The binder covers a patch of helices, strands and loops on the Activator of Hsp90 ATPase homologue 1/2-like C-terminal domain-containing protein from Phaeocystidibacter marisrubri. Tyrosines and tryptophans make up much of this surface, alongside a loop of small residues.

Target sequence: MEFTIETKLPASPDDVFDAWLSSEKHSAMTGSPAHVSAEVGGRFHAWNQYISGTNLEIDRKTRILQAWRTTDFKQKTEDSLVEITFQKSGEGCLVTIHHSHLSSDGAKYKKGWEDYYFDPMERYFLSL

The binder is a 120-residue nanobody, which starts as: QVQLQESGGGLVQAGGSLRLSCAASGSVGGINVMGWYRQAPGKQRELVAHSTLGGITKYADSVKGRFTISRDNAKNTVYLQMNSLKPEDTAVYYCNAELRRFLEPPEDYWGQGTQVTVSS

This is the structural model for those sequences.
Amino acid sequence: MEFTIETKLPASPDDVFDAWLSSEKHSAMTGSPAHVSAEVGGRFHAWNQYISGTNLEIDRKTRILQAWRTTDFKQKTEDSLVEITFQKSGEGCLVTIHHSHLSSDGAKYKKGWEDYYFDPMERYFLSL
Amino acid sequence: QVQLQESGGGLVQAGGSLRLSCAASGSVGGINVMGWYRQAPGKQRELVAHSTLGGITKYADSVKGRFTISRDNAKNTVYLQMNSLKPEDTAVYYCNAELRRFLEPPEDYWGQGTQVTVSS
Repeated sequence: MEFTIETKLPASPDDVFDAWLSSEKHSAMTGSPAHVSAEVGGRFHAWNQYISGTNLEIDRKTRILQAWRTTDFKQKTEDSLVEITFQKSGEGCLVTIHHSHLSSDGAKYKKGWEDYYFDPMERYFLSL
Repeated sequence: QVQLQESGGGLVQAGGSLRLSCAASGSVGGINVMGWYRQAPGKQRELVAHSTLGGITKYADSVKGRFTISRDNAKNTVYLQMNSLKPEDTAVYYCNAELRRFLEPPEDYWGQGTQVTVSS
């Protein structure tokens, strides 16, 4: 299955992009430990190792493609794909997430992105 | 499981200062909020101050300008600097840690409490 969601954040695209690929800032935004490589082929973990994956493509400051899984994925299930884009929108950033190659039980992640990423990210950037 | 160890309470004269510390140990991953609550005899436990992993702070109105919360994420430790103490600040001070997990409700952990007594 697949879905696309978006949100507008009160920060520049560069700041949001950099925060996504920063262990310190990614952790601060979500309120849970993350360890993130900023390199193509690099590994990442988020939400105290519940989420993990690999950076597949990085288009500087505009787009990230990640192989993505959680501990709820079965051993034989291939990683899903998360494509994140960052576009200037007024004084802020339009963040778009396209999540694909999900199993049928992957619908829960749509609400997960909204409640556990978009909402806390907005609060984080507003506090800066 | 998270264990919280508080220190720094004691007896102090009005106008004085104290610094409380609380160190978290055990399964400390996922702690979003660390902070301090207090409970005076015959009263309900109330928030004093808290700090998120991202550095967002909140203070009770009664302590604003006098108390400062800070957090050392590398040590999983939160501090409360209490200045210009008043007799009404007398209470047991409890450390709190909120553990957040993806797609699950948050869970709270509490320290044993440390007594702060402010004499007039």

Residues are numbered sequentially along each chain, not by an antibody scheme. All structures and changes in binding are computed rather than measured.

At the start, F102 and L103 in the binder's CDR3 loop lie among the target's aromatic residues, while N32 in CDR1 and L53 in CDR2 meet the target loop around G31.

## Variant 1: F102M

What is the verdict on F102M in CDR3: tighter, looser or the same binding?

Prediction: Looser. The phenylalanine ring lies against target W47, Y50, I51, Y109, G112, Y116 and Y117, whereas the methionine variant cannot be placed reliably. A flexible chain probably fills this aromatic pocket less well than a flat ring.

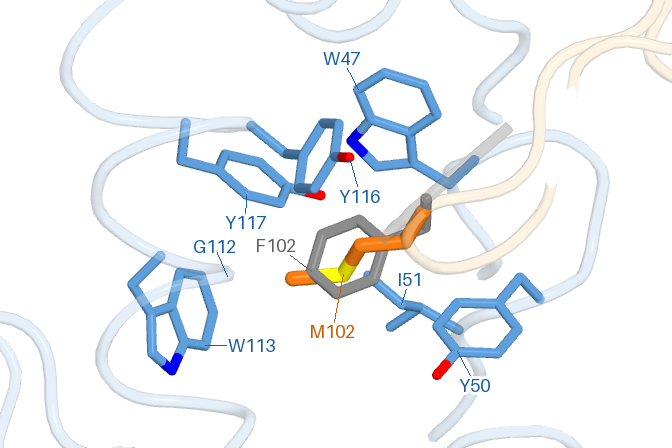
F102M, with the old side chain in gray, the new one in orange and target residues, including W47, Y50 and Y116, in blue. In every panel, a dashed line is a polar contact in that particular model; some don't hold up in repeat predictions, and the text doesn't count them.

## Variant 2: L103A

Should L103A in CDR3 go into the affinity-maturation round?

Prediction: No; it seems to undermine binding. Leucine touches target K108, Y109 and Y116. How the variant sits is uncertain, but alanine is probably too short to cover this stretch of helix.

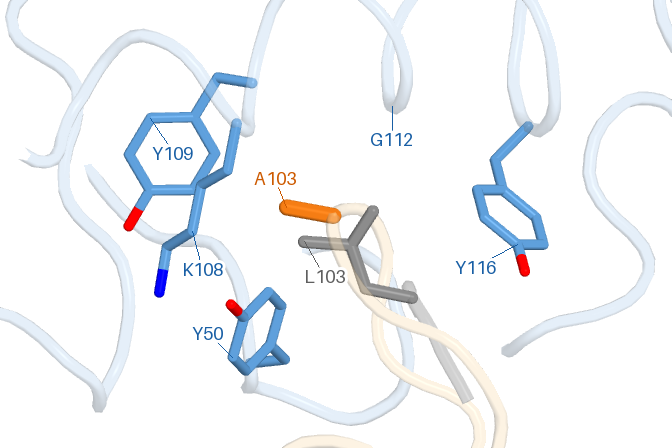
L103A beside target K108, Y109 and Y116.

## Variant 3: G30S

Is G30S in CDR1 worth making?

Prediction: Probably not; binding is expected to fall. Glycine only grazes target P33 and N48, and the serine variant has no dependable bound structure, so the contacts do not explain the loss.

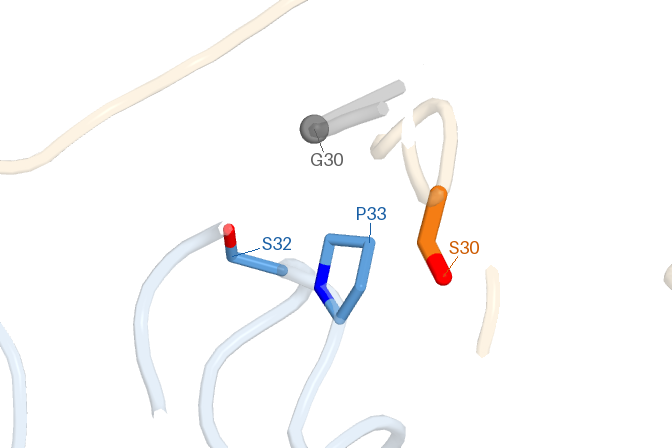
G30S near target S32 and P33, with the variant laid onto the earlier design's pose.

## Variant 4: L103F

Does L103F in CDR3 strengthen binding to the target?

Prediction: Yes, modelled binding is stronger. Phenylalanine keeps leucine's contacts with target K108, Y109 and Y116, reaches Y50 and G112, and adds a backbone hydrogen bond to Y116. A broad ring plausibly suits these tyrosines and the surface a glycine leaves open. This becomes the best design so far.

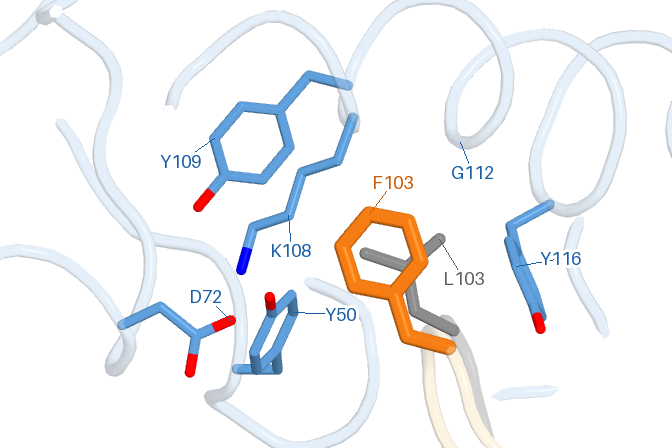
L103F among target Y50, K108, Y109, G112 and Y116.

## Variant 5: R100K

With R100K in CDR3, is binding tighter, looser or the same?

Prediction: Looser than in the best design so far. Arginine rests against target W47, though close to the like charge of target R123. Lysine keeps that charge but lacks the flat guanidinium group, which may suit the tryptophan ring. Its own contacts are uncertain.

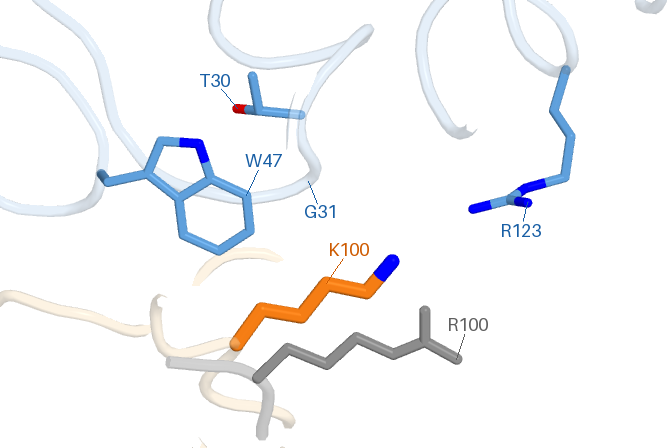
R100K near target W47 and R123.

## Variant 6: F103D

Does F103D in CDR3 belong in the affinity-maturation round?

Prediction: No; it seems to undermine binding severely. The ring that covers target Y50, K108, Y109, G112 and Y116 is gone, and no reliable placement emerges. Burying a small, charged side chain here is probably costly, even with K108 nearby.

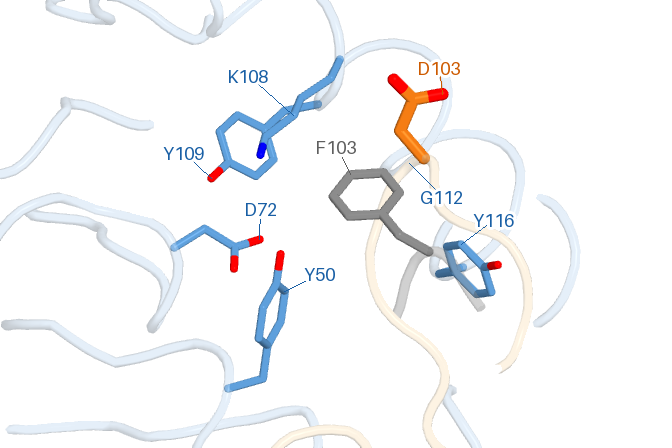
F103D beside target Y50, D72, K108 and Y109.

## Variant 7: F102T

What about F102T in CDR3: is it worth it?

Prediction: Probably not; binding is expected to fall sharply. Phenylalanine contacts target W47, Y50, I51, G112, Y116 and Y117. The variant's position is unresolved, but a short, polar threonine would likely leave much of that pocket empty.

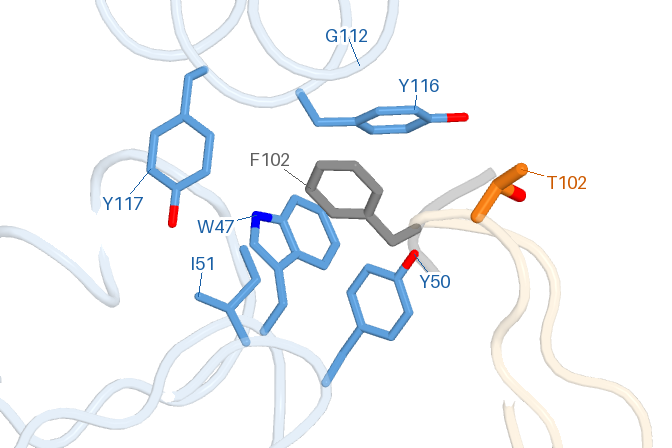
F102T among target W47, Y50, I51 and Y117.

## Variant 8: G54L

Does G54L in CDR2 make the binder hold more strongly?

Prediction: No, computed binding gets much weaker. Glycine just brushes target A28 and Y124, and the leucine variant has no trustworthy fit. There may be little room for a side chain, or the loop may need glycine's backbone flexibility.

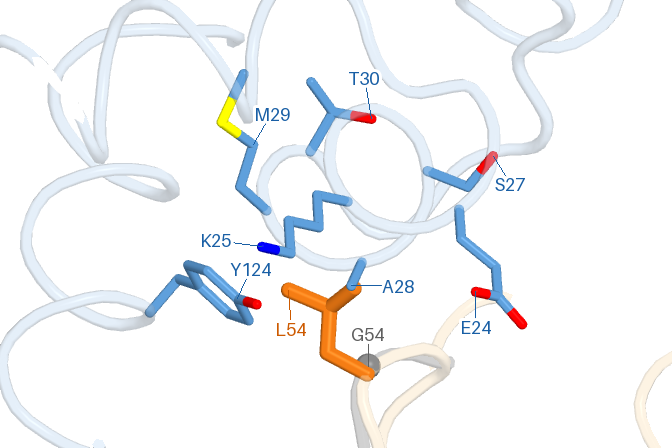
G54L near target S27, A28 and Y124, with the variant laid onto the earlier design's pose.

## Variant 9: F102W

Tighter, looser or the same: what is the verdict on F102W in CDR3?

Prediction: Much tighter. Tryptophan retains phenylalanine's contacts with target W47, Y50, I51, G112, Y116 and Y117 and also reaches W68 and Y109, suggesting that the larger ring system fills the pocket better. Elsewhere, binder I56 meets target R123 and binder R101 gains a backbone hydrogen bond to target Y116, while binder F103 loses target Y50. F102W joins L103F in the best design so far.

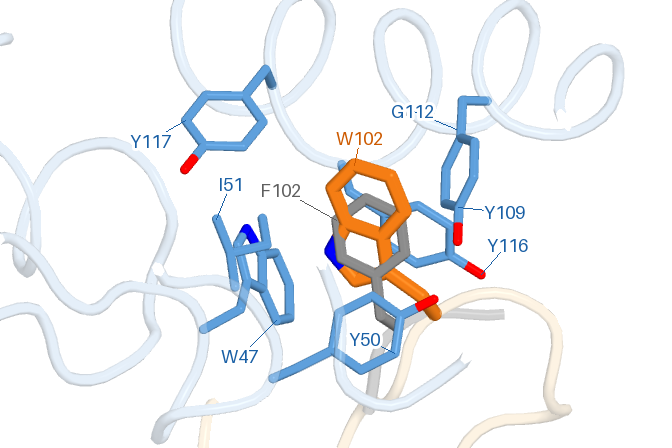
F102W among target W47, Y50, Y109, Y116 and Y117.

## Variant 10: F103M

Should affinity maturation include F103M in CDR3?

Prediction: No; it seems to weaken binding greatly. Phenylalanine now lies against target K108, Y109 and G112, with a backbone hydrogen bond to Y116. The methionine variant cannot be positioned with confidence. Since leucine also does worse than phenylalanine, ring shape appears to matter beyond hydrophobicity.

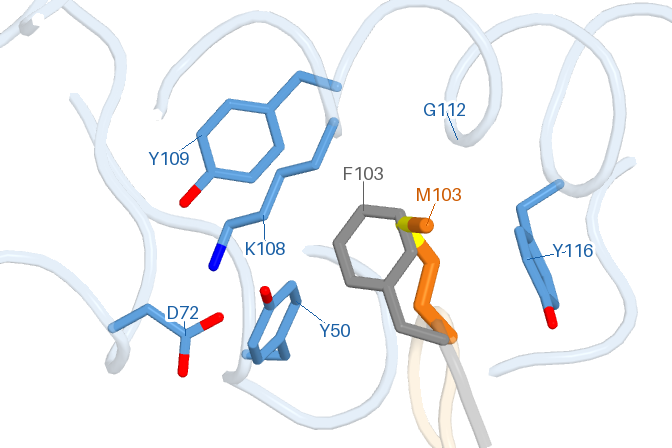
F103M beside target K108, Y109, G112 and Y116.

## Variant 11: L53W

Would L53W in CDR2 be worthwhile?

Prediction: Probably not; a drop in binding is expected. Leucine touches target S27, G31, S32 and P33. Tryptophan keeps all but S32, and binder G30 gains a backbone hydrogen bond to target N48. Despite that bond, the bulky ring may fit these small residues less well.

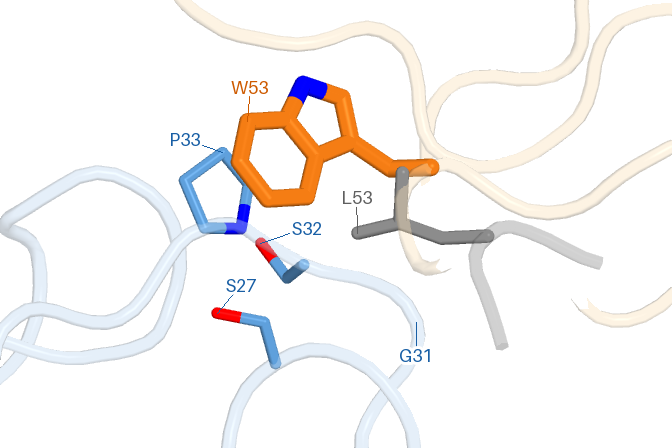
L53W against target S27, G31, S32 and P33.

## Variant 12: I56V

Is binding strengthened by I56V in CDR2?

Prediction: Yes, computed binding improves. Valine is also branched and hydrophobic, but one carbon smaller. Both residues contact target R123 and Y124, so the contacts do not explain the gain. I56V is carried forward with F102W and L103F.

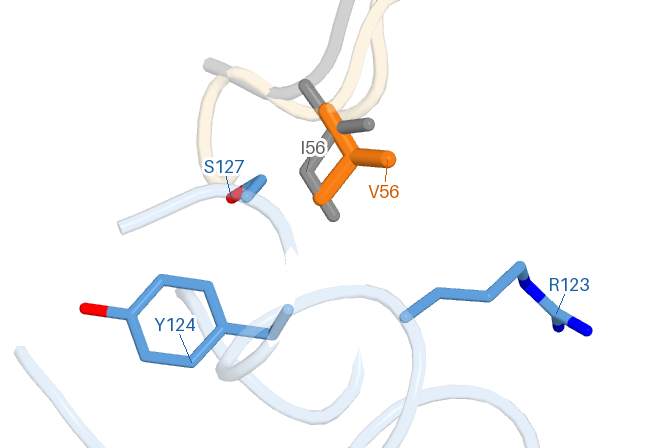
I56V beside target R123, Y124 and S127.

## Variant 13: G54L

With W102 and V56 now in the binder, does G54L make binding tighter, looser or the same?

Prediction: Much looser. Where glycine skims target A28 and Y124, leucine presses on A28. Binder L53 loses target S27 and G31, and binder V56 loses target R123, suggesting that the added bulk displaces CDR2. New hydrogen bonds from binder G30 and N32 to target N48 and S32, respectively, do not compensate, nor does contact between binder W102 and target W68.

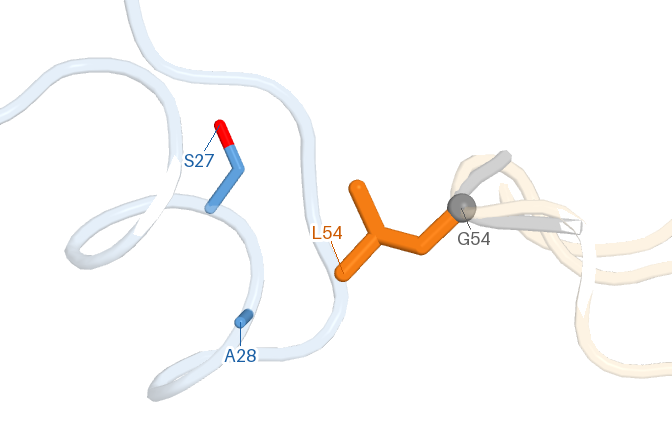
G54L near target S27 and A28, with the old binder laid onto the new pose.

## Variant 14: I31T

Should I31T in CDR1 enter the affinity-maturation round?

Prediction: No; it seems to undermine binding badly. Either side chain makes only glancing contact with target G31. Target Y116 gains contact with binder F103 but loses its backbone hydrogen bond with binder R101. An indirect effect on CDR3 is possible, though the local contacts do not explain so large a loss.

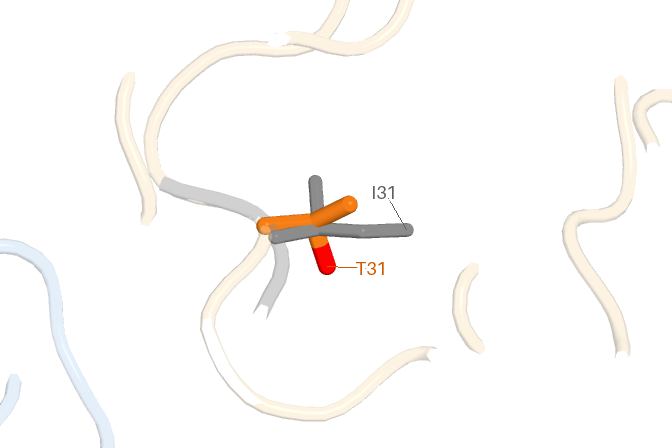
I31T, with no target residue close enough to be drawn.

## Variant 15: L53Y

Is L53Y in CDR2 a replacement worth having?

Prediction: Probably not; binding is expected to decline. Tyrosine keeps leucine's current contacts with target S27, G31 and S32 and adds P33, while binder G30 gains a backbone hydrogen bond to target N48. However, binder V56 loses target R123 and Y124. Accommodating a ring here may compromise the fit of CDR2.

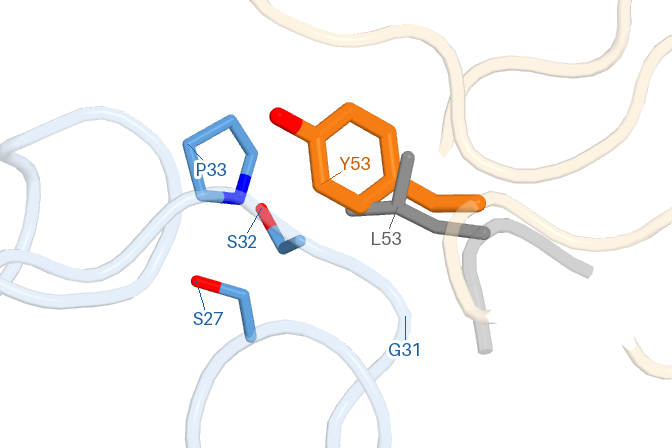
L53Y against target S27, G31, S32 and P33.

## Variant 16: N32D

Does N32D in CDR1 strengthen binding?

Prediction: No, modelled binding gets far weaker. Asparagine hydrogen-bonds to the backbone of target G31. Aspartate, whose side chain lacks the amide donor, bonds to target S32 and N48 instead. Binder V56 loses target R123 and Y124, and target Y116 trades contact with binder R100 for binder F103. The new charge and bonding partners may pull the interface into a poorer arrangement.

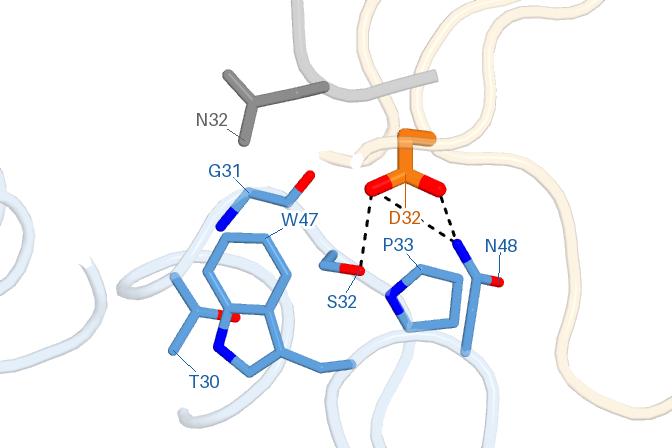
N32D near target G31, S32 and N48.

## What does this target want from a binder?

The best design overall carries I56V, F102W and L103F. It has a confidently modelled interface and is predicted to bind far better than the start.

Final sequence: QVQLQESGGGLVQAGGSLRLSCAASGSVGGINVMGWYRQAPGKQRELVAHSTLGGVTKYADSVKGRFTISRDNAKNTVYLQMNSLKPEDTAVYYCNAELRRWFEPPEDYWGQGTQVTVSS

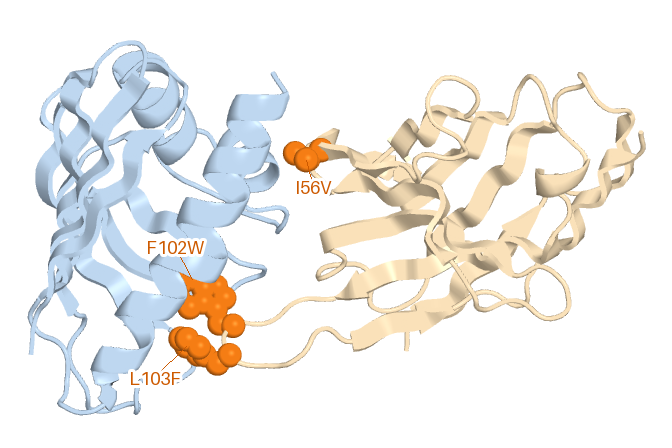
The whole final complex, with the target in pale blue, the binder in pale orange and the side chains from I56V, F102W and L103F as orange spheres.

The predictions favor large aromatic side chains in CDR3: tryptophan at binder position 102, in the pocket lined by target W47, Y50, I51, Y116 and Y117, and phenylalanine at 103, against target K108, Y109 and G112. Backbone hydrogen bonds from binder R101 and F103 to target Y116 accompany this packing, and arginine is preferred to lysine at binder position 100, beside target W47.

Around that core, they favor more modest binder side chains: leucine at 53 against target S27, G31 and S32, valine at 56 against target R123 and Y124, and neutral asparagine at 32 to bond with the backbone of target G31. They also favor keeping binder G30, I31 and G54, although these hardly touch the target.

The replacements to avoid, on these predictions, are non-aromatic residues at 102 or 103, large rings at 53, bulk at 54 and a negative charge at 32. Added contacts alone are a poor guide, since several variants gain hydrogen bonds yet lose packing elsewhere and are predicted to bind more weakly.